# Reading a minibinder's interface with DNA-3-methyladenine glycosylase II

The starting design is an 80-residue minibinder that lays its first and third helices against a mostly helical patch of its target, DNA-3-methyladenine glycosylase II. All structures here are computed, and each edit's effect is inferred from the predicted interface, not measured.

Target sequence: MRTVYRPTGPLDVHATLRLMSRGGDGPCYRKTPGGVWLTARTPQGGATLYVSAMRDGEVEATAWGPGAEWMIDGVPELLGRDDDWSGLDVSRSPLLTEVLRRNPGMRLSRNRLVFEMLVPSIMEQKVTAMEAWRAWRQLVRRHGEPAPGPAPEGMIVAPAADTWRMIPSWEWHEAGVGPQRSETVVRSSRLASAIERTVDEHPDDASRRLRSLPGIGVWTAAEVTLRAHGDPDAVSVGDYHLAASVGQALTGAPVDDDGMLELLSPWNGQRQRVLRLIGRSGIHKPRRGPKITIQDHRRH

Starting design: MKLTYEEFLFDFQDKANKIFRKFYDAWRANPTEEVIQQYVDDVFALIKEYLKIADKKMKEFLKEFKKGFYGWIKRFRAAN

The two are predicted to dock like this:
């Protein structure tokens, strides 16, 4: 199934879809020079999507599998149709002004797959991103399905909620995921239909409902709503690196979470747009100190 | 029978996870064959308990679970 999407202004396909990757190329995301391959466990079944920029500013999207129609219908939202940056005033920051000028086609993506985004976000709790991505990829490859259509070799549709629910504890352990995180995924999978129904709620309401689930806090809810709901105001409070990066970019010095929230307050309602600009600025804080692993329980 | 298939899956999995957590803690403290065998015994006891009330679909699930469990135990013993 195929469509051509015509954005109303510039669109950068790679920059818009970047957050759908989990540590770069993998079983569910593959970058090409002109586009992006994605897989999804849609409400209508597994699907593969290829999205590519055309020379005249249009975007071609092709989908395969039982969920192909669902994927095609969602292409405008996936590519940020409803993400309006015209009201974003970054004039107080010369850095953000220049980054915005250089990146006019960057948009927030909305993929409408709430439960599918929740699983890897839970697995990322309290471990390094690399450990979490490796664990997620291992389980997806073992329990997922080959991607339908002409997807690049090794692409996989991630498991459905029923499959995640039934992964035994020893497989979680082999992947490096301890009982606390694996139990959170399993409990959440029982509520997958209710979780998915948040897709059309305001992101604040969706976040509140997600955070009512045991083991899902502010950080995890923000990681979900920024991808599934296209939440323009999601802030992953509690992230190991985010506050320091925000402080460095906006003031030249790192800050803590409270400092970050204060610095972002002029942009309440669209703070994630600012965070995406900071990410594109190339201003990074070097990592400091060792990271806590899932096997280190000395902090009882 | 008092459980739907979904209720059975939840109840069985909750108990299987508790048995694994007990094994996980014991293994970290004292990694011996006795700890592995206790985990095996606990899983078998759980399966036997559910077989008393299982319908055809539940029995199929328990058979596949048991097969996967044995496969993992073989690998785990070989690595340790």
């Amino acid at each position: 199934m195929r469509t051509v999407y015509r954005p109303t202004g510039p669109l950068d396909v790679h920059a818009t879809l970047r957050l759908m990757s989990r540590g770069g190329d993998g079983p569910c995301y593959r970058k090409t020079p002109g586009g992006v391959w994605l897989t999804a466990r849609t409400p209508q079944g597994g699907a593969t999507l290829y999205v590519s920029a055309m020379r005249d500013g249009e975007v071609e999207a092709t989908a395969w599998g039982p969920g192909a129609e669902w994927m095609i219908d969602g292409v405008p939202e996936l590519l940020g149709r409803d993400d309006d940056w015209s009201g974003l005033d970054v004039s107080r920051s010369p850095l953000l002004t220049e980054v915005l000028r250089r990146n006019p086609g960057m948009r927030l993506s909305r993929n409408r797959l709430v439960f599918e985004m929740l699983v890897p976000s839970i697995m990322e709790q309290k471990v390094t991103a690399m450990e979490a991505w490796r664990a997620w990829r291992q389980l997806v490859r073992r329990h997922g399905e080959p991607a339908p259509g002409p997807a690049p070799e090794g692409m996989i549709v991630a498991p459905a909620a029923d499959t995640w629910r039934m992964i035994p504890s020893w497989e979680w352990h082999e992947a490096g995921v301890g009982p606390q995180r694996s139990e959170t995924v399993v409990r959440s999978s029982r509520l997958a239909s209710a979780i998915e129904r948040t897709v059309d709620e305001h992101p604040d309401d969706a976040s509140r409902r997600l955070r009512s689930l045991p083991g899902i806090g502010v950080w995890t809810a923000a990681e979900v709503t920024l991808r599934a709901h296209g939440d323009p105001d999601a802030v992953s409070v509690g992230d190991y690196h985010l506050a320091a990066s925000v402080g460095q970019a906006l003031t030249g010095a790192p800050v803590d979470d409270d400092g970050m929230l204060e610095l972002l307050s002029p942009w309440n309602g669209q703070r994630q747009r600012v965070l995406r600009l900071i990410g594109r600025s190339g201003i990074h804080k070097p990592r400091r100190g060792p990271k806590i692993t899932i096997q280190d329980h000395r902090r009882h | 029978m008092k459980l739907t298939y979904e209720e059975f899956l939840f109840d069985f999995q909750d108990k299987a996870n508790k048995i694994f957590r007990k094994f996980y803690d014991a293994w970290r403290a004292n990694p011996t064959e006795e700890v592995i065998q206790q985990y095996v015994d606990d899983v078998f006891a759980l399966i036997k308990e559910y077989l008393k009330i299982a319908d055809k679909k539940m029995k199929e699930f328990l058979k596949e679970f048991k097969k996967g469990f044995y496969g993992w135990i073989k690998r785990f013993r070989a690595a340790n």

Along the binder's helix 1, Leu9 and Gln13 meet target Met166, Asn17 hydrogen-bonds to target Ser169, and Phe20 and Tyr24 lie against target His173. From helix 3, Phe61 also reaches Met166, while Phe65, Phe69 and Trp72 gather around target Trp170. Binder Arg21 and Arg75 form salt bridges with target Glu183 and Glu174, respectively.

Each mutant is made from, and compared with, the working design, meaning the best sequence so far.

## The face of helix 1

Q: What happens when Arg21Ala trims a long, charged side chain on helix 1?

A: Predicted binding is about the same, and the working design keeps its arginine. The salt bridge to target Glu183 disappears, and Ala21 rests against target Pro179. Salt bridges must compete with water, so this one may contribute little, or the new nonpolar contact may offset its loss.

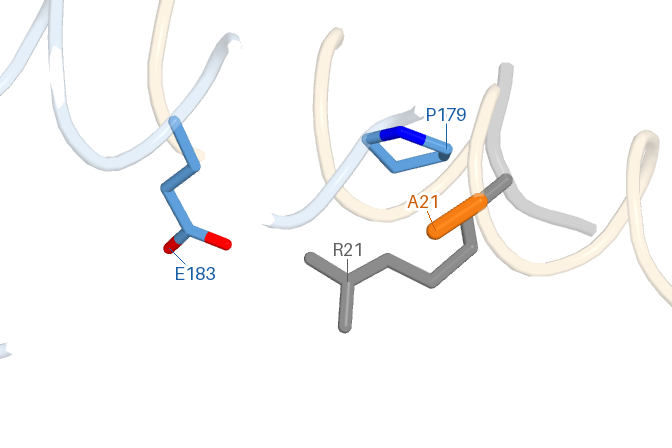
Arg21Ala beside target Pro179 and Glu183, with the old side chain in gray, the new one in orange and target residues in blue. In every panel, a dashed line is a polar contact in that particular model; the text counts only contacts that most of the models share.

Q: How does Gln13Trp/Trp72Val fare, with an edit on each contacting helix?

A: The modelled interaction gets weaker, and both edits are dropped. Binder Gln13 normally touches target Met166 and hydrogen-bonds to the backbone of target Arg165, while Trp72 lies against target Trp170 and Glu174. The mutant cannot be placed reliably, so its contacts are unknown. Added bulk at 13, lost surface at 72 or both could be responsible.

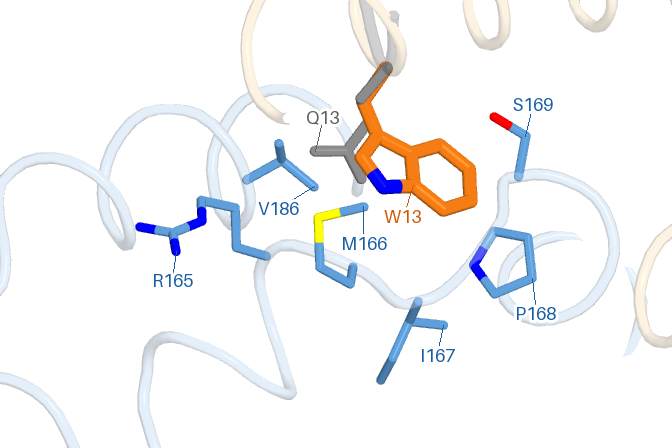
Gln13Trp, laid onto the earlier design's pose, near target Arg165, Met166 and Ser169.

Q: Can methionine stand in for a ring, as in Phe20Met?

A: This edit is predicted to impair binding and is left behind. Binder Phe20 sits against target Ser169, Trp170 and His173, but with methionine no dependable pose emerges. Methionine is also hydrophobic, which suggests that the flat, rigid shape of the ring matters.

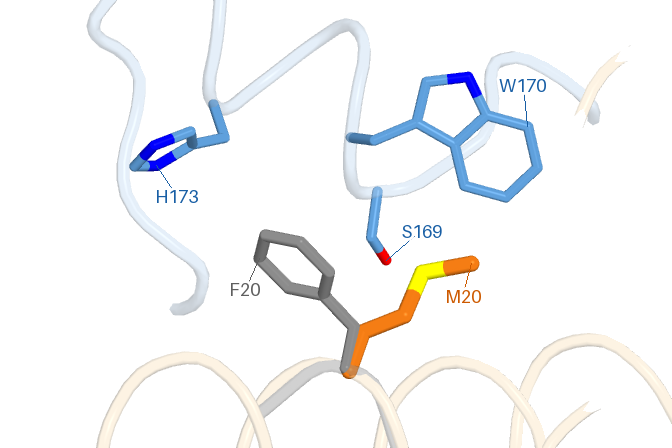
Phe20Met, overlaid on the earlier pose, with target Ser169, Trp170 and His173.

Q: What about a polar residue there, Phe20Asn?

A: Predicted binding is weaker, so phenylalanine stays. An amide could in principle hydrogen-bond to target Ser169 or His173, but the mutant's placement is too uncertain to show any contact. Asparagine is probably too small and polar to cover the surface that the ring does.

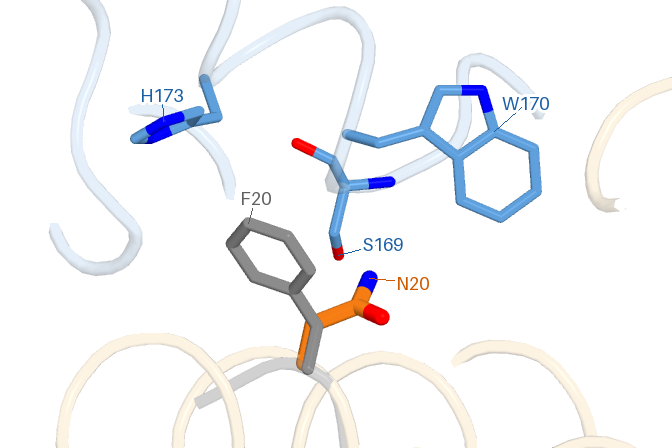
Phe20Asn, superimposed on the earlier pose, facing target Ser169, Trp170 and His173.

Q: Does removing one carbon with Leu9Val matter?

A: The edit is predicted to be damaging and is not kept. Binder Leu9 leans on target Met166, whereas the valine mutant has no well-defined position on the target. A plausible reading is that the shorter side chain lacks the reach to sit snugly against the methionine.

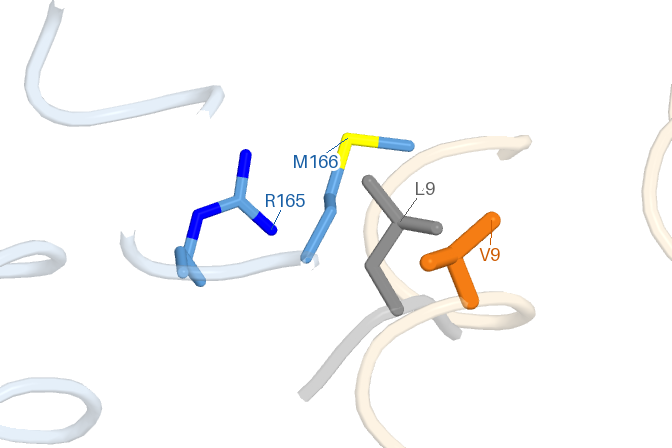
Leu9Val next to target Arg165 and Met166.

Q: What does Phe10Tyr/Phe20Gln do by making both positions more polar?

A: It weakens the modelled interaction, and the starting sequence remains the working design. There, binder Phe10 touches target Arg190 and Phe20 covers the target's His173 patch, but the mutant's contacts cannot be read with confidence. The earlier edits at 20 make glutamine a suspect, though its effect cannot be separated from the tyrosine's.

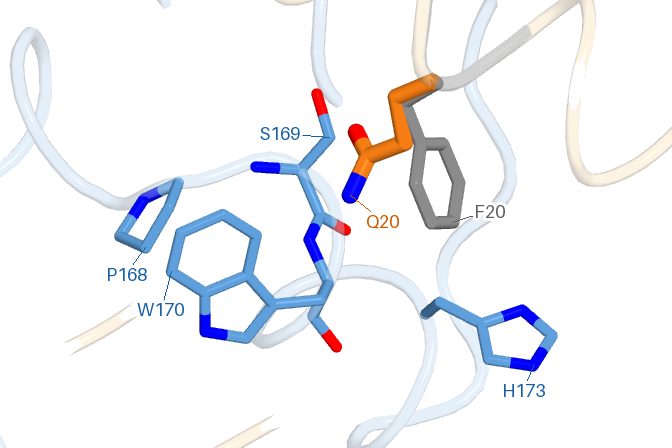
Phe20Gln, laid onto the earlier pose, among target Pro168, Ser169, Trp170 and His173.

## Around target Trp170 and Met166

Q: How does helix 3 respond to the smaller ring of Trp72Phe?

A: Predicted binding is much stronger, and this mutant becomes the working design. Phe72 keeps the tryptophan's contacts with target Trp170 and Glu174 and also meets His173. These target residues sit close together on one helix face, and the compact phenyl ring may settle among them more easily than the broad indole.

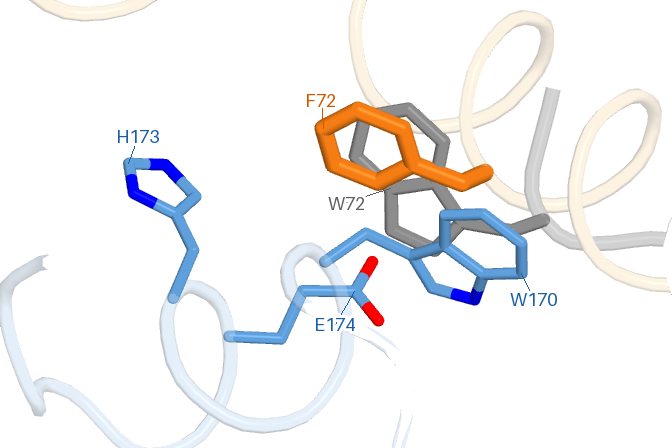
Trp72Phe against target Trp170, His173 and Glu174.

Q: What comes of Leu9Ile/Tyr70Leu?

A: The pair is predicted to be advantageous, and both edits are carried forward. Binder Ile9 touches target Met166 as leucine does, and position 70 has no consistent target contact with either side chain. Nearby, binder Phe10 leaves target Arg190 and gains Asp162 and Met166, while binder Asp14 forms a salt bridge with target Arg165. Helix 1 may be seating itself differently, but neither edit can be credited alone.

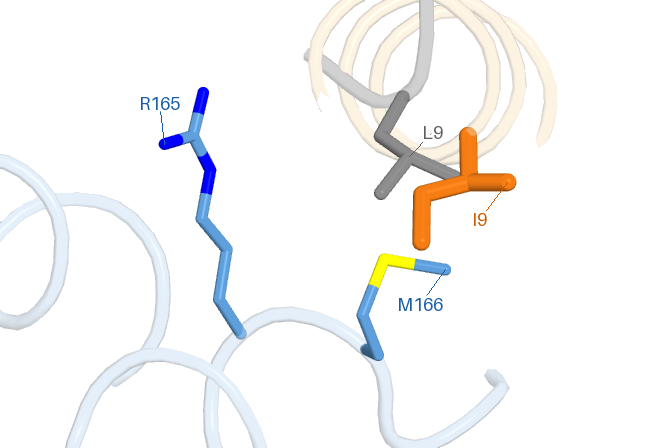
Leu9Ile beside target Arg165 and Met166.

Q: What is the effect of adding a hydroxyl with Phe61Tyr?

A: The modelled interaction gets much weaker, so Phe61 stays. Either ring contacts target Met166. Elsewhere, binder Phe10 and Gln13 both lose Met166, and Phe10 trades target Asp162 for Arg190. Gln13 gains a hydrogen bond to the backbone of target Arg165, and binder Tyr24 gains target His173. The hydroxyl may disturb the hydrophobic cluster around the methionine, although the contact at 61 does not itself explain so large a loss.

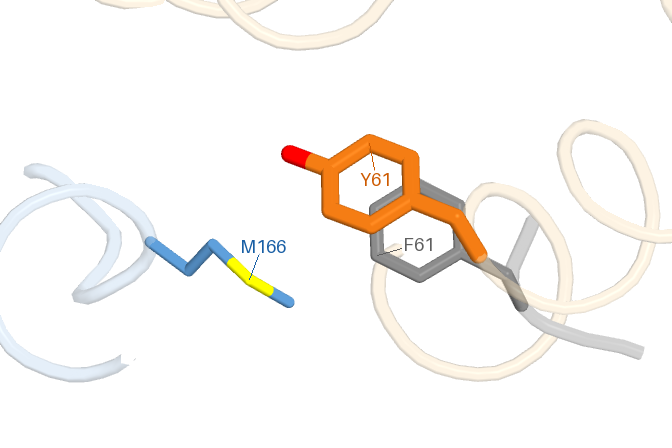
Phe61Tyr alongside target Met166.

Q: And if Phe65Arg puts a charge in place of another helix 3 ring?

A: This is predicted to improve binding, and Arg65 joins the working design. The phenylalanine's contact with target Trp170 gives way to a hydrogen bond to the backbone of target Met166 and a contact with Pro168 in the adjoining loop. Arginine likely suits the spot because its long chain can lie along proline while its tip donates to a backbone carbonyl. Binder Phe69 and Phe72 still cover Trp170.

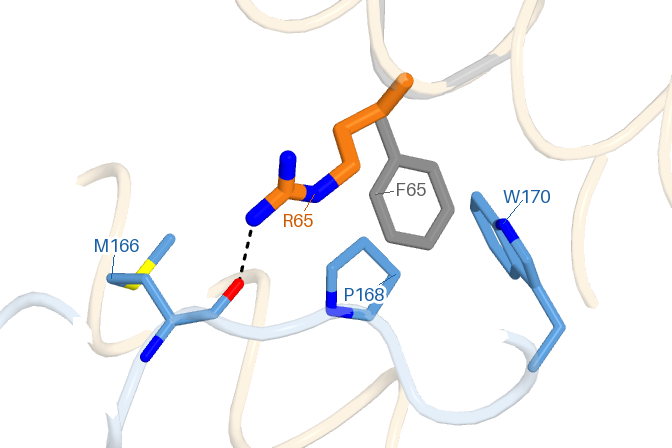
Phe65Arg with target Met166, Pro168 and Trp170.

## Beside target Arg165 and Arg190

Q: Is Phe10Leu an even trade between hydrophobic residues?

A: Predicted binding is weaker, and Phe10 is retained. Its ring spans target Asp162, Arg165 and Met166, while leucine reaches only Arg165. Binder Asp14 also loses its salt bridge to that arginine. Binder Gln13 gains a hydrogen bond to the backbone of target Ile167, and binder Glu6 no longer sits near the like-charged Asp162, but these changes apparently do not make up the difference.

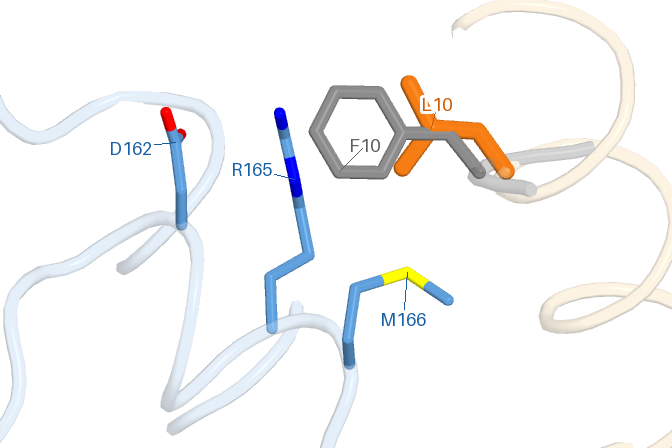
Phe10Leu near target Asp162, Arg165 and Met166.

Q: What follows when Asp14Gln swaps an acid for a neutral amide?

A: The swap is predicted to be damaging and is set aside. Binder Asp14 forms salt bridges with target Arg165 and Arg190, whereas glutamine only grazes Arg190. Binder Phe20 picks up target Pro179, and binder Glu6 again loses its closeness to target Asp162. The likeliest cause of the decline is the missing negative charge between the arginines.

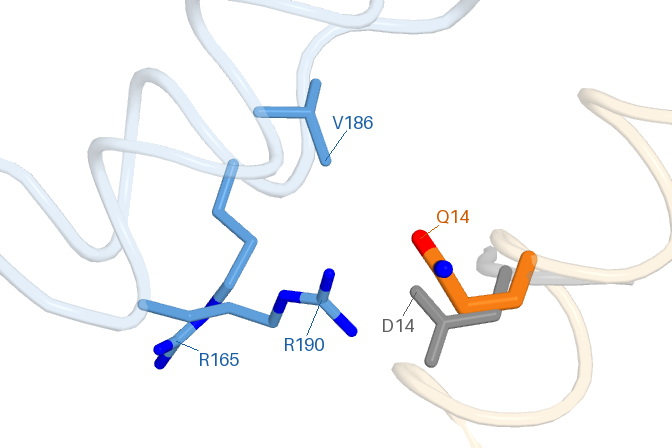
Asp14Gln with target Arg165, Val186 and Arg190.

## Around target His173 and Pro179

Q: How does position 20 take the hydroxyl of Phe20Tyr?

A: It is predicted to be tolerated, with no clear gain, so the working design is unchanged. Tyr20 preserves the contacts with target Ser169 and His173, reaches Pro179 and hydrogen-bonds to His173. That bond may only repay the cost of taking the hydroxyl out of water.

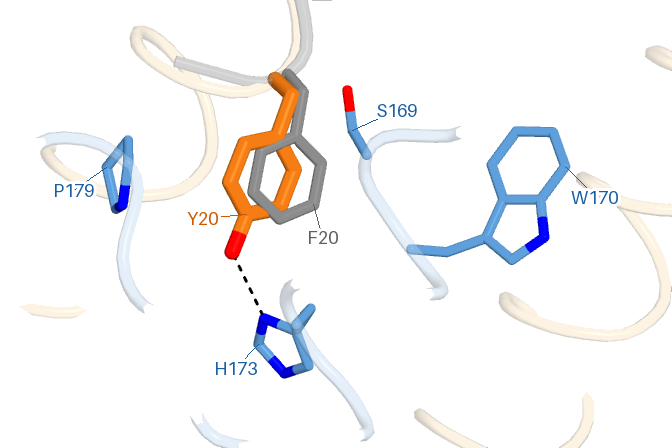
Phe20Tyr among target Ser169, Trp170, His173 and Pro179.

Q: Where does Phe20Met/Phe72Asp land?

A: Predicted binding is far weaker, and neither edit is adopted. In the working design both rings touch target His173, with Phe72 also against Trp170 and Glu174. The mutant yields no trustworthy arrangement. Methionine at 20 is already unfavorable in the starting design, and aspartate at 72 might be repelled by Glu174, but each edit's share is unknown.

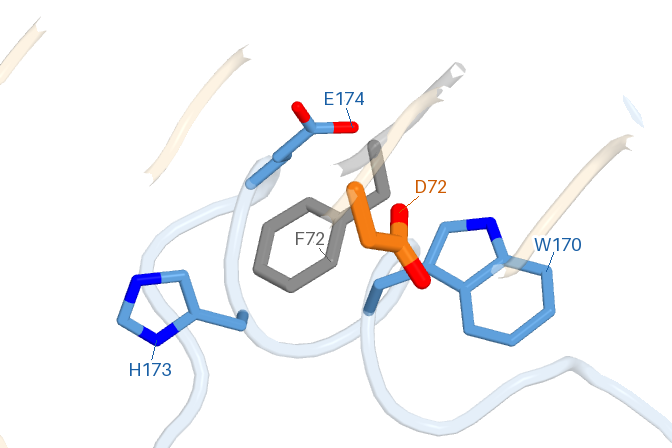
Phe72Asp, overlaid on the earlier pose, by target Trp170, His173 and Glu174.

Q: Does the larger ring of Tyr24Trp make a difference?

A: The modelled interaction holds roughly steady, and Tyr24 remains. Tryptophan keeps the tyrosine's contact with target Pro179 and adds His173, while binder Phe20 also gains Pro179. The contacts do not explain why this extra coverage brings no predicted benefit.

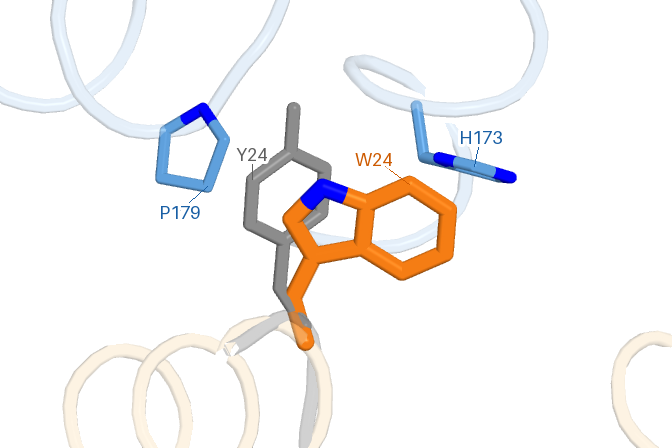
Tyr24Trp next to target His173 and Pro179.

Q: How does a branched hydrophobic side chain do in Phe20Leu?

A: It is predicted to impair binding severely, so Phe20 stays. The ring lies against target Ser169 and His173, while the leucine mutant cannot be positioned with any certainty. With tyrosine tolerated and methionine, asparagine and leucine all unfavorable, this site appears to need an aromatic ring, perhaps to lie against the histidine.

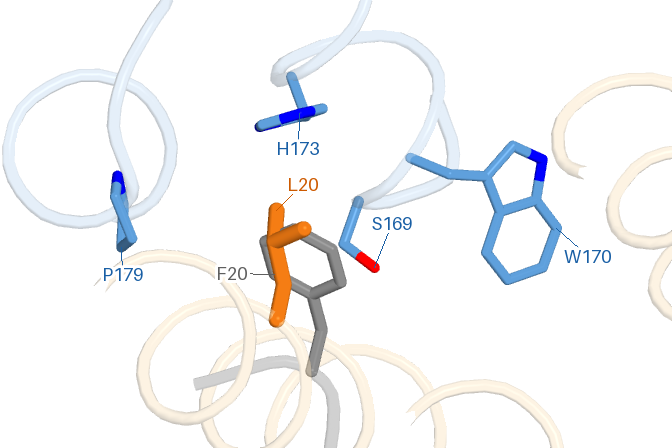
Phe20Leu, laid onto the earlier pose, with target Ser169, Trp170, His173 and Pro179.

## The interface as a whole

The best design in the series carries Leu9Ile/Phe65Arg/Tyr70Leu/Trp72Phe. Its predicted binding is much stronger than the starting design's, and its interface is modelled with confidence.

Final design: MKLTYEEFIFDFQDKANKIFRKFYDAWRANPTEEVIQQYVDDVFALIKEYLKIADKKMKEFLKERKKGFLGFIKRFRAAN

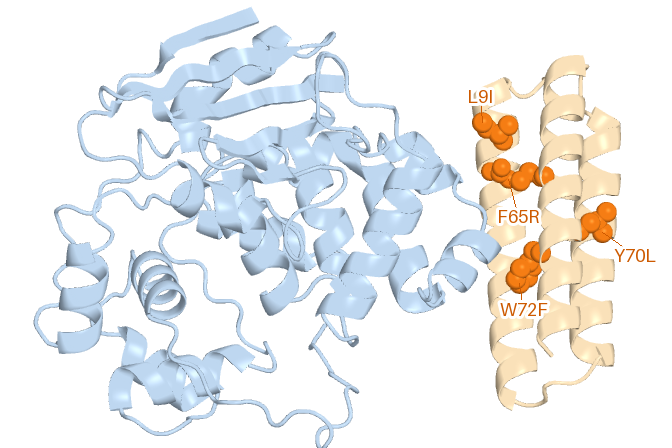
The final complex, with the target in pale blue, the binder in pale orange and side chains that differ from the start as orange spheres.

The predictions favor a binder that covers target Met166, Trp170 and His173 with well-fitted hydrophobic side chains. That means phenylalanine at binder positions 10, 61 and 72, and phenylalanine or tyrosine at 20. Position 9 suits leucine or isoleucine, the latter tested only together with Leu70.

Around that core, they favor an acid at 14 facing target Arg165 and Arg190, and an arginine at 65 reaching the backbone of target Met166. Positions 21 and 24 look more forgiving, accepting alanine and tryptophan, respectively. The changes they disfavor are a non-aromatic residue at 20, valine at 9, leucine at 10, loss of the charge at 14 and a hydroxyl on the ring at 61.